Fitting a nanobody to a winged helix-turn-helix domain

The site on this winged helix-turn-helix domain-containing protein mixes oily side chains with positively charged ones, spread over helices, strands and loops. The chemical problem is to cover the oily groups without depriving the polar ones of water or a partner. All structures and binding effects here come from computation and are not experimental findings.

The target sequence is: MKKTHKNRLVDYLSKHGSITSLEAIRDLGNTRLSATIHTLRHHDKYIIYSDMVEVENRFGGTTKVARYFADKNPISGELRKTIF

The starting nanobody is: QVQLVESGGGLVQAGGSLRLSCAASGATSGLEIMTWFRQAPGKEREFVAAVELKNGVVTYLPSVKGRFTISRDNAKNTVYLQMSSLKPEDTAVYYCGGVGDVDGDQPDDDNYWGQGTQVTVSS

Computed backbone of the complex, before any changes:
């Protein structure tokens, strides 16, 4: 389970650059995004940061949700890791 | 420490409607997202719908968009799945899920599932 979610998340981030919890649930079937991000950050040393971003709500306005962003090579999509 | 209990499943004719409920109890203050998944015999569990509790943002499996509506009762820690225009392919056990409030700095197992409720759509 965790290996499949980790590999799916790495592939998703390589292609899309970022993800929210709702996107992880919808697109990857992953209900444990924070735990998966923790693994990528701390075991695999990927550079991943988070920020609050605006999304459109169902009433035509906007609201803010957390989004995780991966540092990556923009040409190859390869995710970057911390050196240290 | 969160318990999720589904109800409202049953047998319905194609084209019919059902409303599923998921009541959350226990230490629910940390829940951020409530979900519906389903599992048909011989198939993997499939995402159906989710709502982010603090802001009301929703998302759906494309094949149910426009037919199913996820909603919540702000006062009761209860999430609903209104299912309309039901088809035989919607037949499955429907599971409520809950996702807790964690960041990516520590691993956490704040991921909860109910026991499931059967939905059967006859042709």

Residues are numbered sequentially along each chain, not by an antibody scheme. The binder's three recognition loops, CDR1, CDR2 and CDR3, sit on a supporting framework. Each mutant makes one replacement in the baseline, the best design so far, and is compared with it.

Problem: The binder's Asn111, in CDR3, hydrogen-bonds to the target's Thr31. Does changing asparagine 111 to tyrosine strengthen the binder's hold?

Solution: No, predicted binding gets weaker. The mutant has no reliable placement on the target. A large ring may be unable to reproduce the short amide's hydrogen bond.

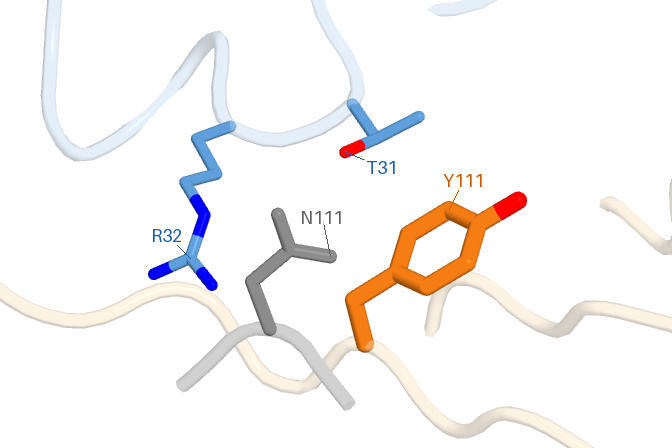
Asparagine 111 to tyrosine near the target's Thr31 and Arg32, with the old side chain gray, the new one orange and target residues blue. These views use one predicted model apiece and draw its polar contacts as dashes; only those that persist from model to model count as bonds in the text.

Problem: The binder's Glu52, in CDR2, grazes the target's Leu22 and Val65. Were glutamate 52 changed to phenylalanine, would the binder hold more firmly?

Solution: No, far less firmly in the model, and the binding arrangement becomes uncertain. Oily neighbors do not guarantee room for a rigid ring, though the glutamate's faint contacts leave the cause open.

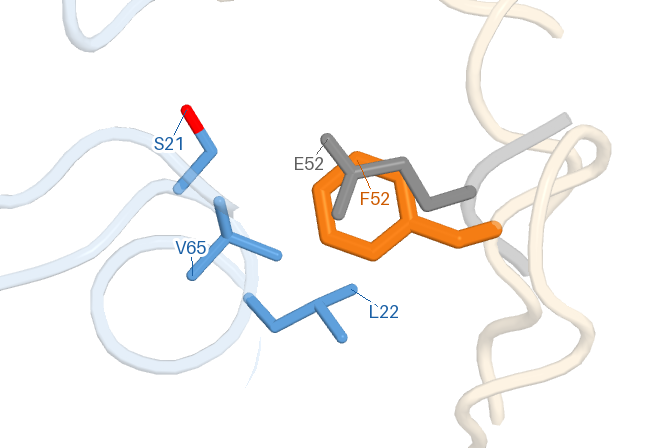
Glutamate 52 to phenylalanine, with the target's Ser21, Leu22 and Val65.

Problem: The binder's Pro107, in CDR3, rests against the target's His38. Could you say whether the binder attaches better after changing proline 107 to valine?

Solution: No, it is predicted to attach less well, without a dependable position. Proline restricts the backbone and may help shape the loop for this contact.

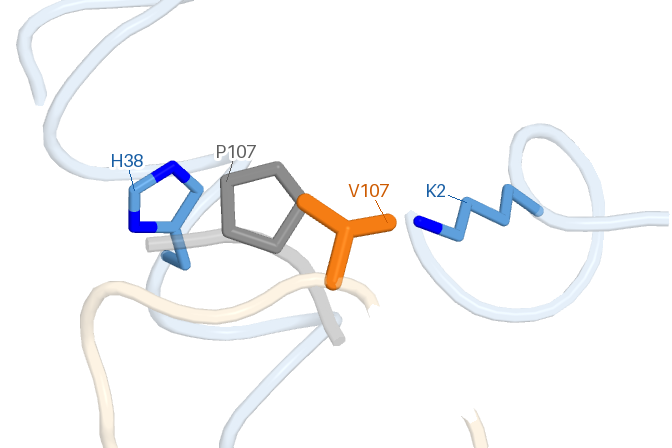
Proline 107 to valine, with the target's Lys2 and His38.

Problem: The binder's Asp105, in CDR3, makes a backbone hydrogen bond with the target's His38 and a salt bridge, a pairing of opposite charges, with its Arg41. Is the aspartate 105 to threonine mutant worth pursuing?

Solution: No, its computed binding is worse and its placement is unclear. Neutral threonine cannot form the salt bridge, a likely reason for the loss.

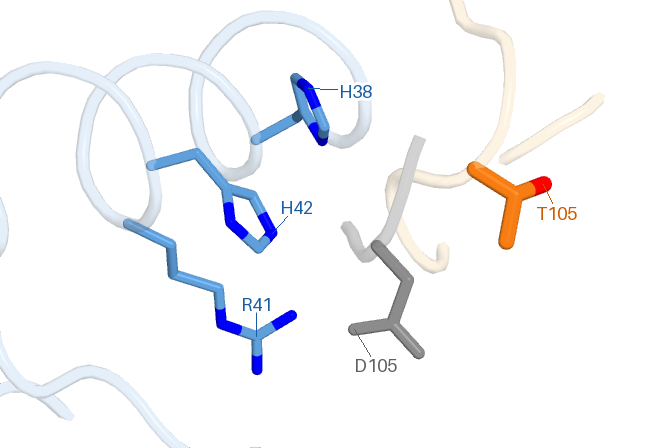
Aspartate 105 to threonine, overlaid on the earlier design's pose, with the target's His38, Arg41 and His42.

Problem: The binder's Gly56, in CDR2, lies at the edge of the target's Arg58. True or false: changing glycine 56 to arginine favors binding.

Solution: False; predicted binding is essentially unaffected, so glycine stays. The arginine only brushes the target's Arg58 and Phe59, apparently finding room but no useful partner.

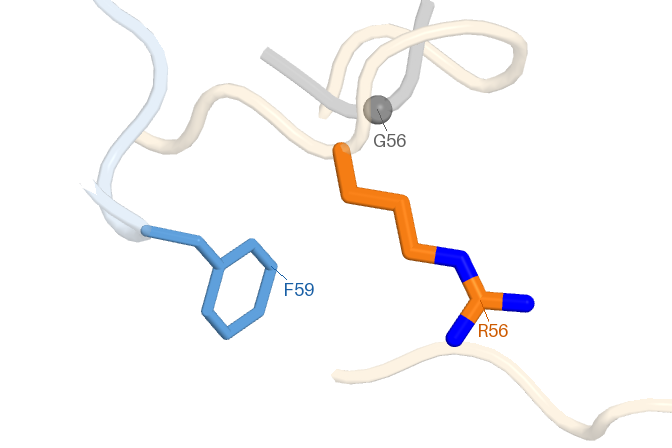
Glycine 56 to arginine, with the target's Phe59.

Problem: The binder's Val58, in CDR2, makes faint contact with the target's Arg58. Does changing valine 58 to threonine tighten the hold?

Solution: No, modelled binding stays roughly where it was, and valine is kept. Threonine makes no lasting contact, but it has a similar shape and probably little to lose here.

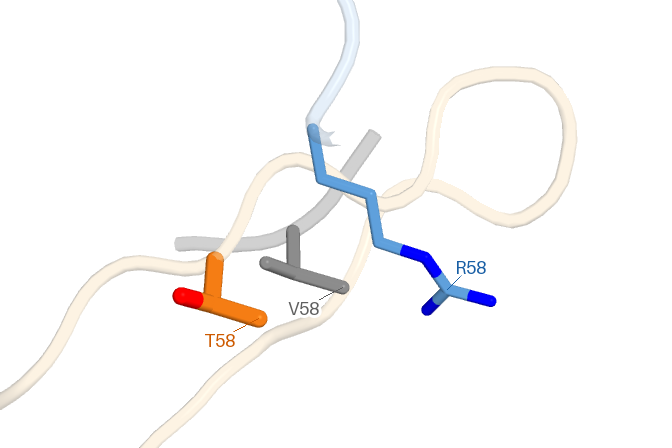
Valine 58 to threonine, with the target's Arg58.

Problem: The binder's Val102, in CDR3, leans on the target's Ser34 and makes a backbone hydrogen bond with it. With valine 102 changed to asparagine, would the binder hold more firmly?

Solution: Yes, it is predicted to hold more firmly, and this mutant becomes the baseline. Asparagine only skims Ser34, so the contacts do not explain the gain.

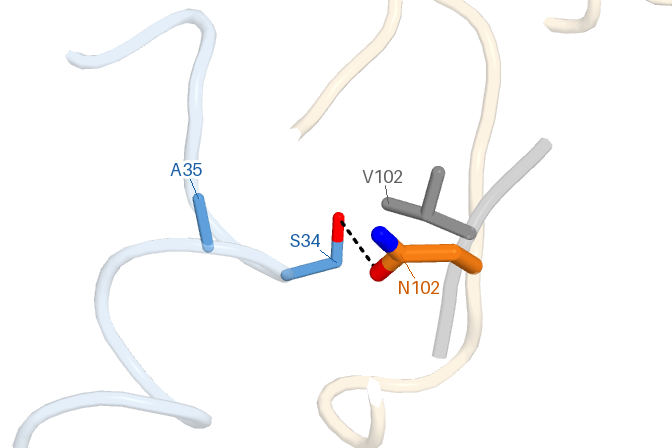
Valine 102 to asparagine, with the target's Ser34 and Ala35.

Problem: The binder's Ile33, in CDR1, nestles against the target's Ser21, Leu22 and Ile25. Can you say whether changing isoleucine 33 to leucine improves attachment?

Solution: No, predicted attachment is much worse, and no convincing arrangement emerges. Both side chains are oily and equal in size, but isoleucine branches nearer the backbone. This helical patch seems to require that shape.

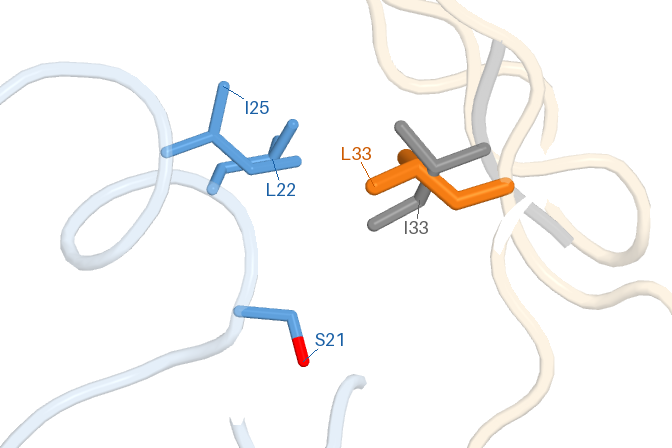
Isoleucine 33 to leucine, with the target's Ser21, Leu22 and Ile25.

Problem: The binder's Asn55, in CDR2, lies against Thr63 on a target strand. Is the asparagine 55 to leucine mutant worth pursuing?

Solution: Not for binding, which is computed to be about the same, so asparagine stays. Leucine keeps the Thr63 contact and reaches the target's Val65, but the added oily contact apparently brings no net benefit.

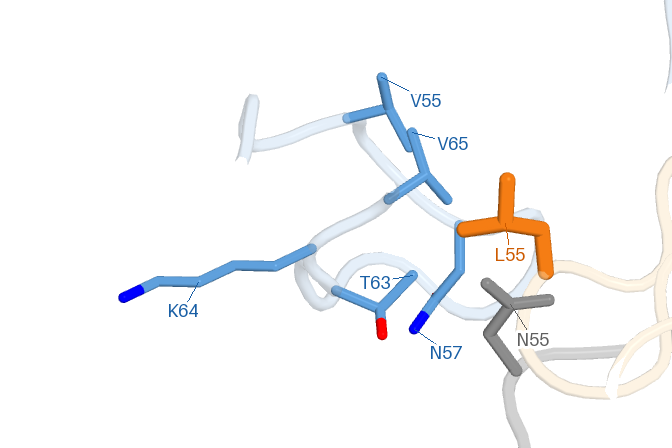
Asparagine 55 to leucine, with target strand residues including Thr63 and Val65.

Problem: The binder's Gln106, in CDR3, makes a backbone hydrogen bond with the target's His38. True or false: changing glutamine 106 to proline favors binding.

Solution: False; it is predicted to disfavor binding. Proline keeps only a glancing contact with His38. The binder's Asp105 also loses its salt bridge to the target's Arg41, and the binder's Asp109 leaves the target's Ala35. Proline's constrained backbone, which lacks an amide hydrogen, may distort this stretch.

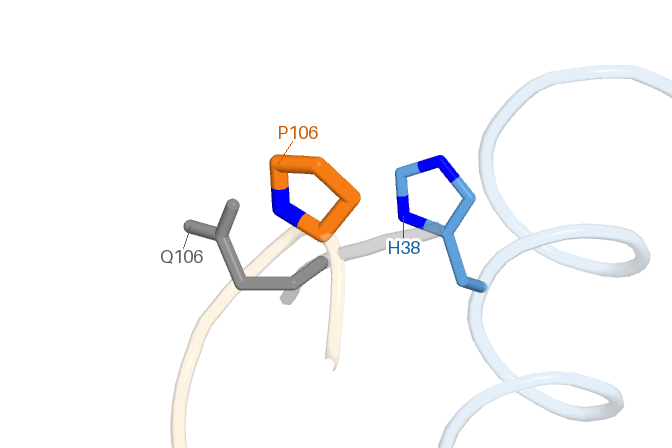
Glutamine 106 to proline, with the target's His38.

Problem: The binder's Gly56 still only grazes the target's Arg58. Does changing glycine 56 to aspartate strengthen the hold?

Solution: Yes, it greatly strengthens predicted binding, and this mutant becomes the baseline. Asp56 forms a salt bridge and a backbone-to-backbone hydrogen bond with the target's Arg58, and presses against both Arg58 and Phe59. Since arginine here made little difference, the negative charge is probably important.

The binder also shifts. Its Val57 now meets the target's Val55 and Asn57, and its Thr59 hydrogen-bonds to the target's Arg26. Meanwhile the binder's Ile33, Thr35 and Phe37 ease away from the target's Ser21, Ile25 and Thr31, respectively.

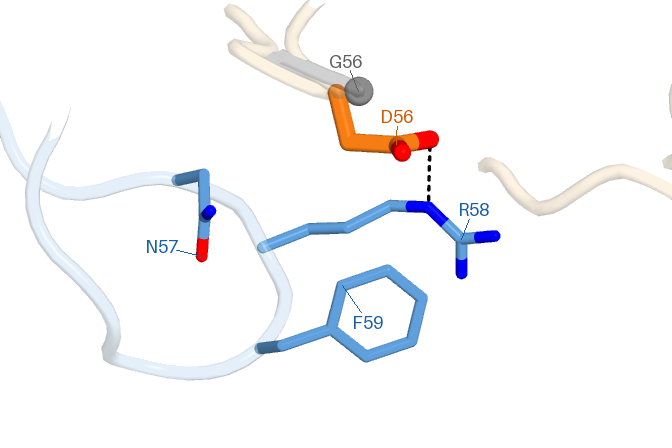
Glycine 56 to aspartate, with the target's Asn57, Arg58 and Phe59.

Problem: The binder's Asp108, in CDR3, has no consistent contact with the target. Were aspartate 108 changed to glutamate, would the binder hold more firmly?

Solution: No, about as firmly in the model, so aspartate remains. The longer acid finds no partner either. A hydrogen bond that now links the binder's Asn111 to the target's Arg32 disappears without evident cost.

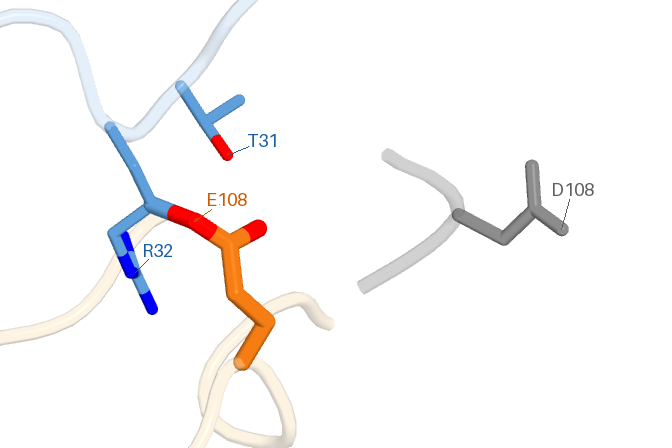
Aspartate 108 to glutamate, with the old binder overlaid on the new pose, near the target's Thr31 and Arg32.

Problem: The binder's Thr35, in CDR1, now only brushes the target's Ile25. Could you say whether changing threonine 35 to tyrosine improves attachment?

Solution: No, the binder is expected to attach less well. The ring reaches the target's Thr31, while the Asn111 hydrogen bond is lost and the binder's Arg72 no longer sits close to the target's like-charged Arg58. The extra bulk may disturb the seating.

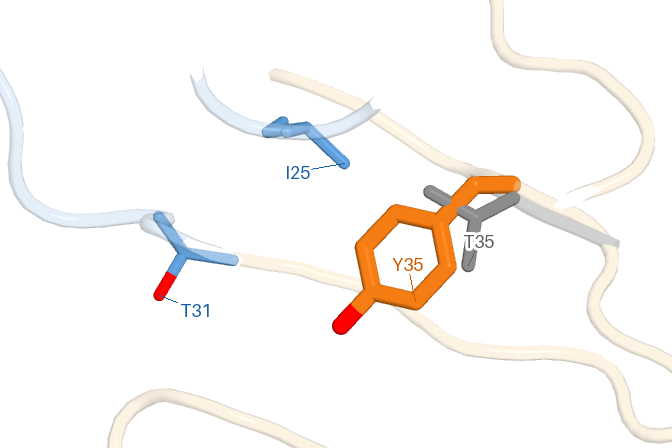
Threonine 35 to tyrosine, with the target's Ile25 and Thr31.

Problem: In the current baseline, the binder's Pro107 makes no sustained target contact. Is the proline 107 to tyrosine mutant worth pursuing?

Solution: Not for binding; the prediction hardly moves, and proline stays. Tyrosine also stays clear of the target, and the Asn111 hydrogen bond drops out. The earlier penalty for valine may have depended on this position touching the target's His38.

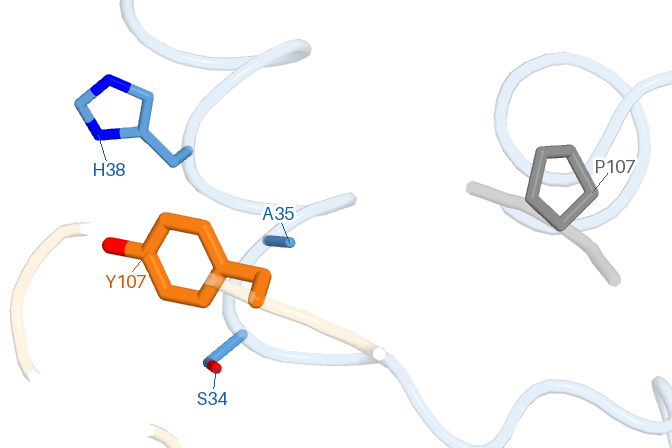
Proline 107 to tyrosine, with the old binder overlaid on the new pose, near the target's Ser34, Ala35 and His38.

Problem: The binder's Asn111 hydrogen-bonds to the target's Arg32 in this baseline. True or false: changing asparagine 111 to tyrosine favors binding in this setting.

Solution: False; it again disfavors predicted binding. Tyrosine lies against the target's Thr31 without the hydrogen bond. Other mutants lose that bond harmlessly, so the ring's bulk may be the greater problem.

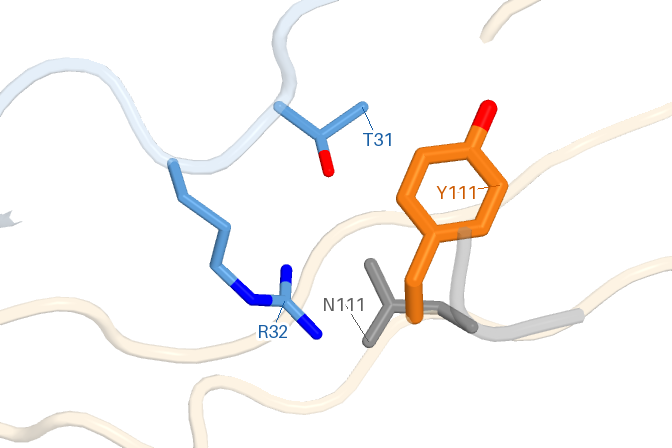
Asparagine 111 to tyrosine, with the target's Thr31 and Arg32.

Problem: The binder's Gly104, in CDR3, skims the target's Ala35. Does changing glycine 104 to threonine strengthen the hold?

Solution: No, computed binding stays about level, and glycine is kept. Threonine grazes the target's Arg32 instead, probably exchanging one marginal contact for another.

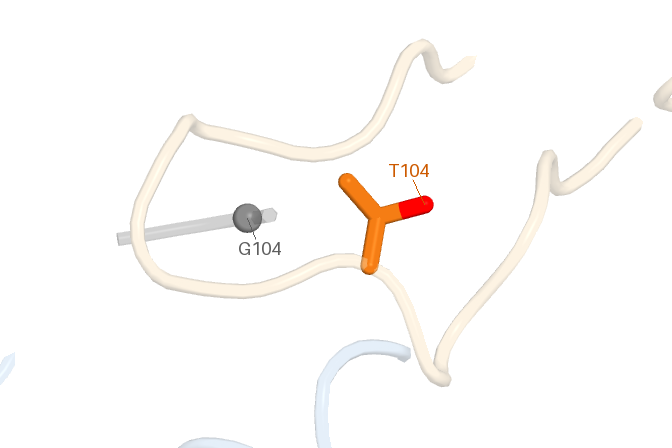
Glycine 104 to threonine, with the old binder overlaid on the new pose and no target residue close enough to draw.

Problem: The binder's Val58 now sits snugly against the target's Arg58. With valine 58 changed to alanine, would the binder hold more firmly?

Solution: No, it is predicted to hold far less firmly. Alanine makes only faint contact with the target's Leu22 and Arg58. The binder's Thr35 returns to the target's Ile25, and the Asn111 hydrogen bond goes. Similarly sized threonine was tolerated before the shift, so position 58 probably needs bulk, at least once it supports Arg58.

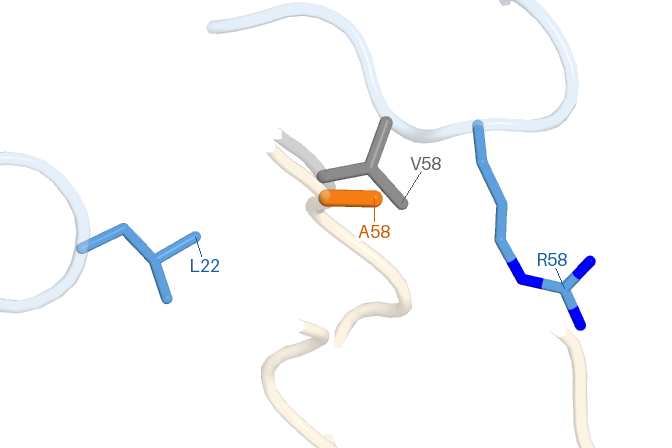
Valine 58 to alanine, with the target's Leu22 and Arg58.

Problem: The binder's Asp101, in CDR3, lightly touches the target's Arg32. Can you say whether changing aspartate 101 to threonine improves attachment?

Solution: No, modelled attachment is much worse, and the binder moves. Threonine brushes the target's Ser21 and Ser34. The binder's Thr35 and Phe37 regain the target's Ile25 and Thr31, its Asn102 makes a backbone hydrogen bond with the target's Tyr68, and the Asn111 hydrogen bond is lost. Aspartate may shape the loop or attract Arg32 from a distance, but its slight contact cannot explain so large a loss.

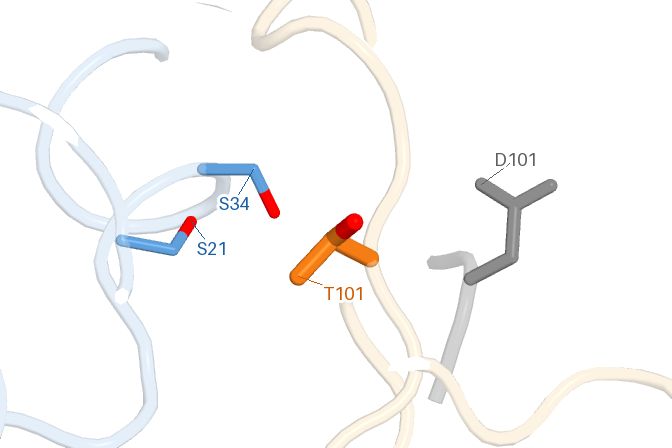
Aspartate 101 to threonine, with the old binder overlaid on the new pose, near the target's Ser21 and Ser34.

Problem: The binder's Asn102 now grazes the target's Arg32. Is the asparagine 102 to proline mutant worth pursuing?

Solution: Not for binding, which is predicted to be about unchanged, so asparagine stays. Proline lightly meets the target's Thr31, Arg32 and Ser34, suggesting that this pose does not depend on the amide.

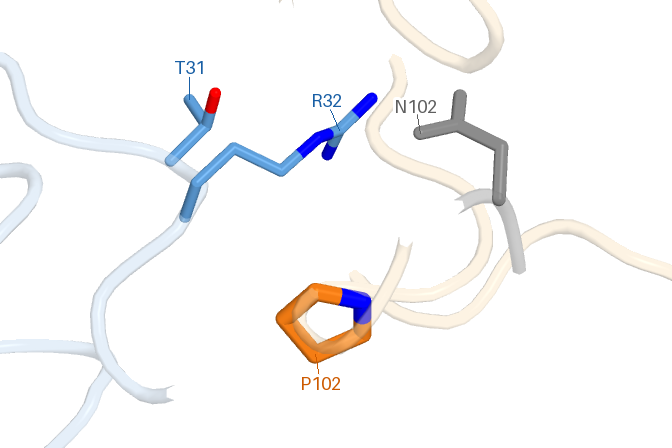
Asparagine 102 to proline, with the target's Thr31 and Arg32.

The best design carries two replacements, valine 102 to asparagine and glycine 56 to aspartate. Its predicted binding is far better than that of the start, with moderate confidence in the modelled interface.

Its sequence is: QVQLVESGGGLVQAGGSLRLSCAASGATSGLEIMTWFRQAPGKEREFVAAVELKNDVVTYLPSVKGRFTISRDNAKNTVYLQMSSLKPEDTAVYYCGGVGDNDGDQPDDDNYWGQGTQVTVSS

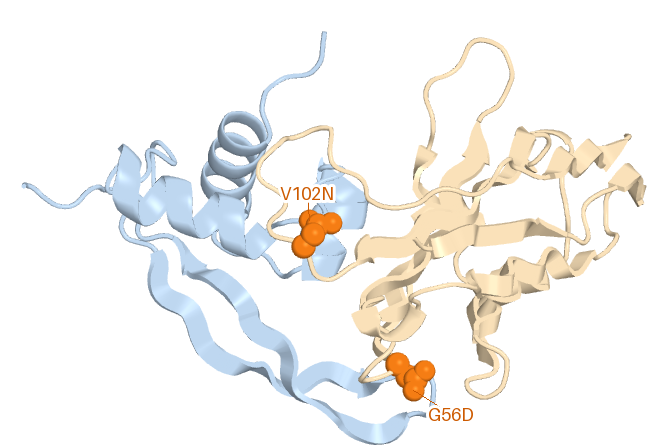
The whole final complex, with the target pale blue, the binder pale orange and the changed side chains as orange spheres.

The predictions favor a binder that grips the target's Arg58 and Phe59 loop through CDR2, with a short acid at binder position 56 and valine's bulk at 58. Beside these, the binder's Val57 covers the target's Leu22, Val55 and Asn57. The helical patch of Leu22, Ile25 and Arg26 is met by the binder's Ile33, whose branching appears critical, along with its framework Phe47 and hydrogen-bonding Thr59. Of these supporting residues, only Ile33 is tested by replacement.

Near the target's Thr31 and Arg32, the models favor keeping the binder's Asp101 and compact, polar Asn111, with asparagine or proline at 102. They disfavor the aromatic rings tried at binder positions 35, 52 and 111, leucine at 33, alanine at 58 and threonine at 101. In the earlier pose they also disfavor threonine at 105, proline at 106 and valine at 107, so a position's needs should be judged in the pose the binder currently adopts.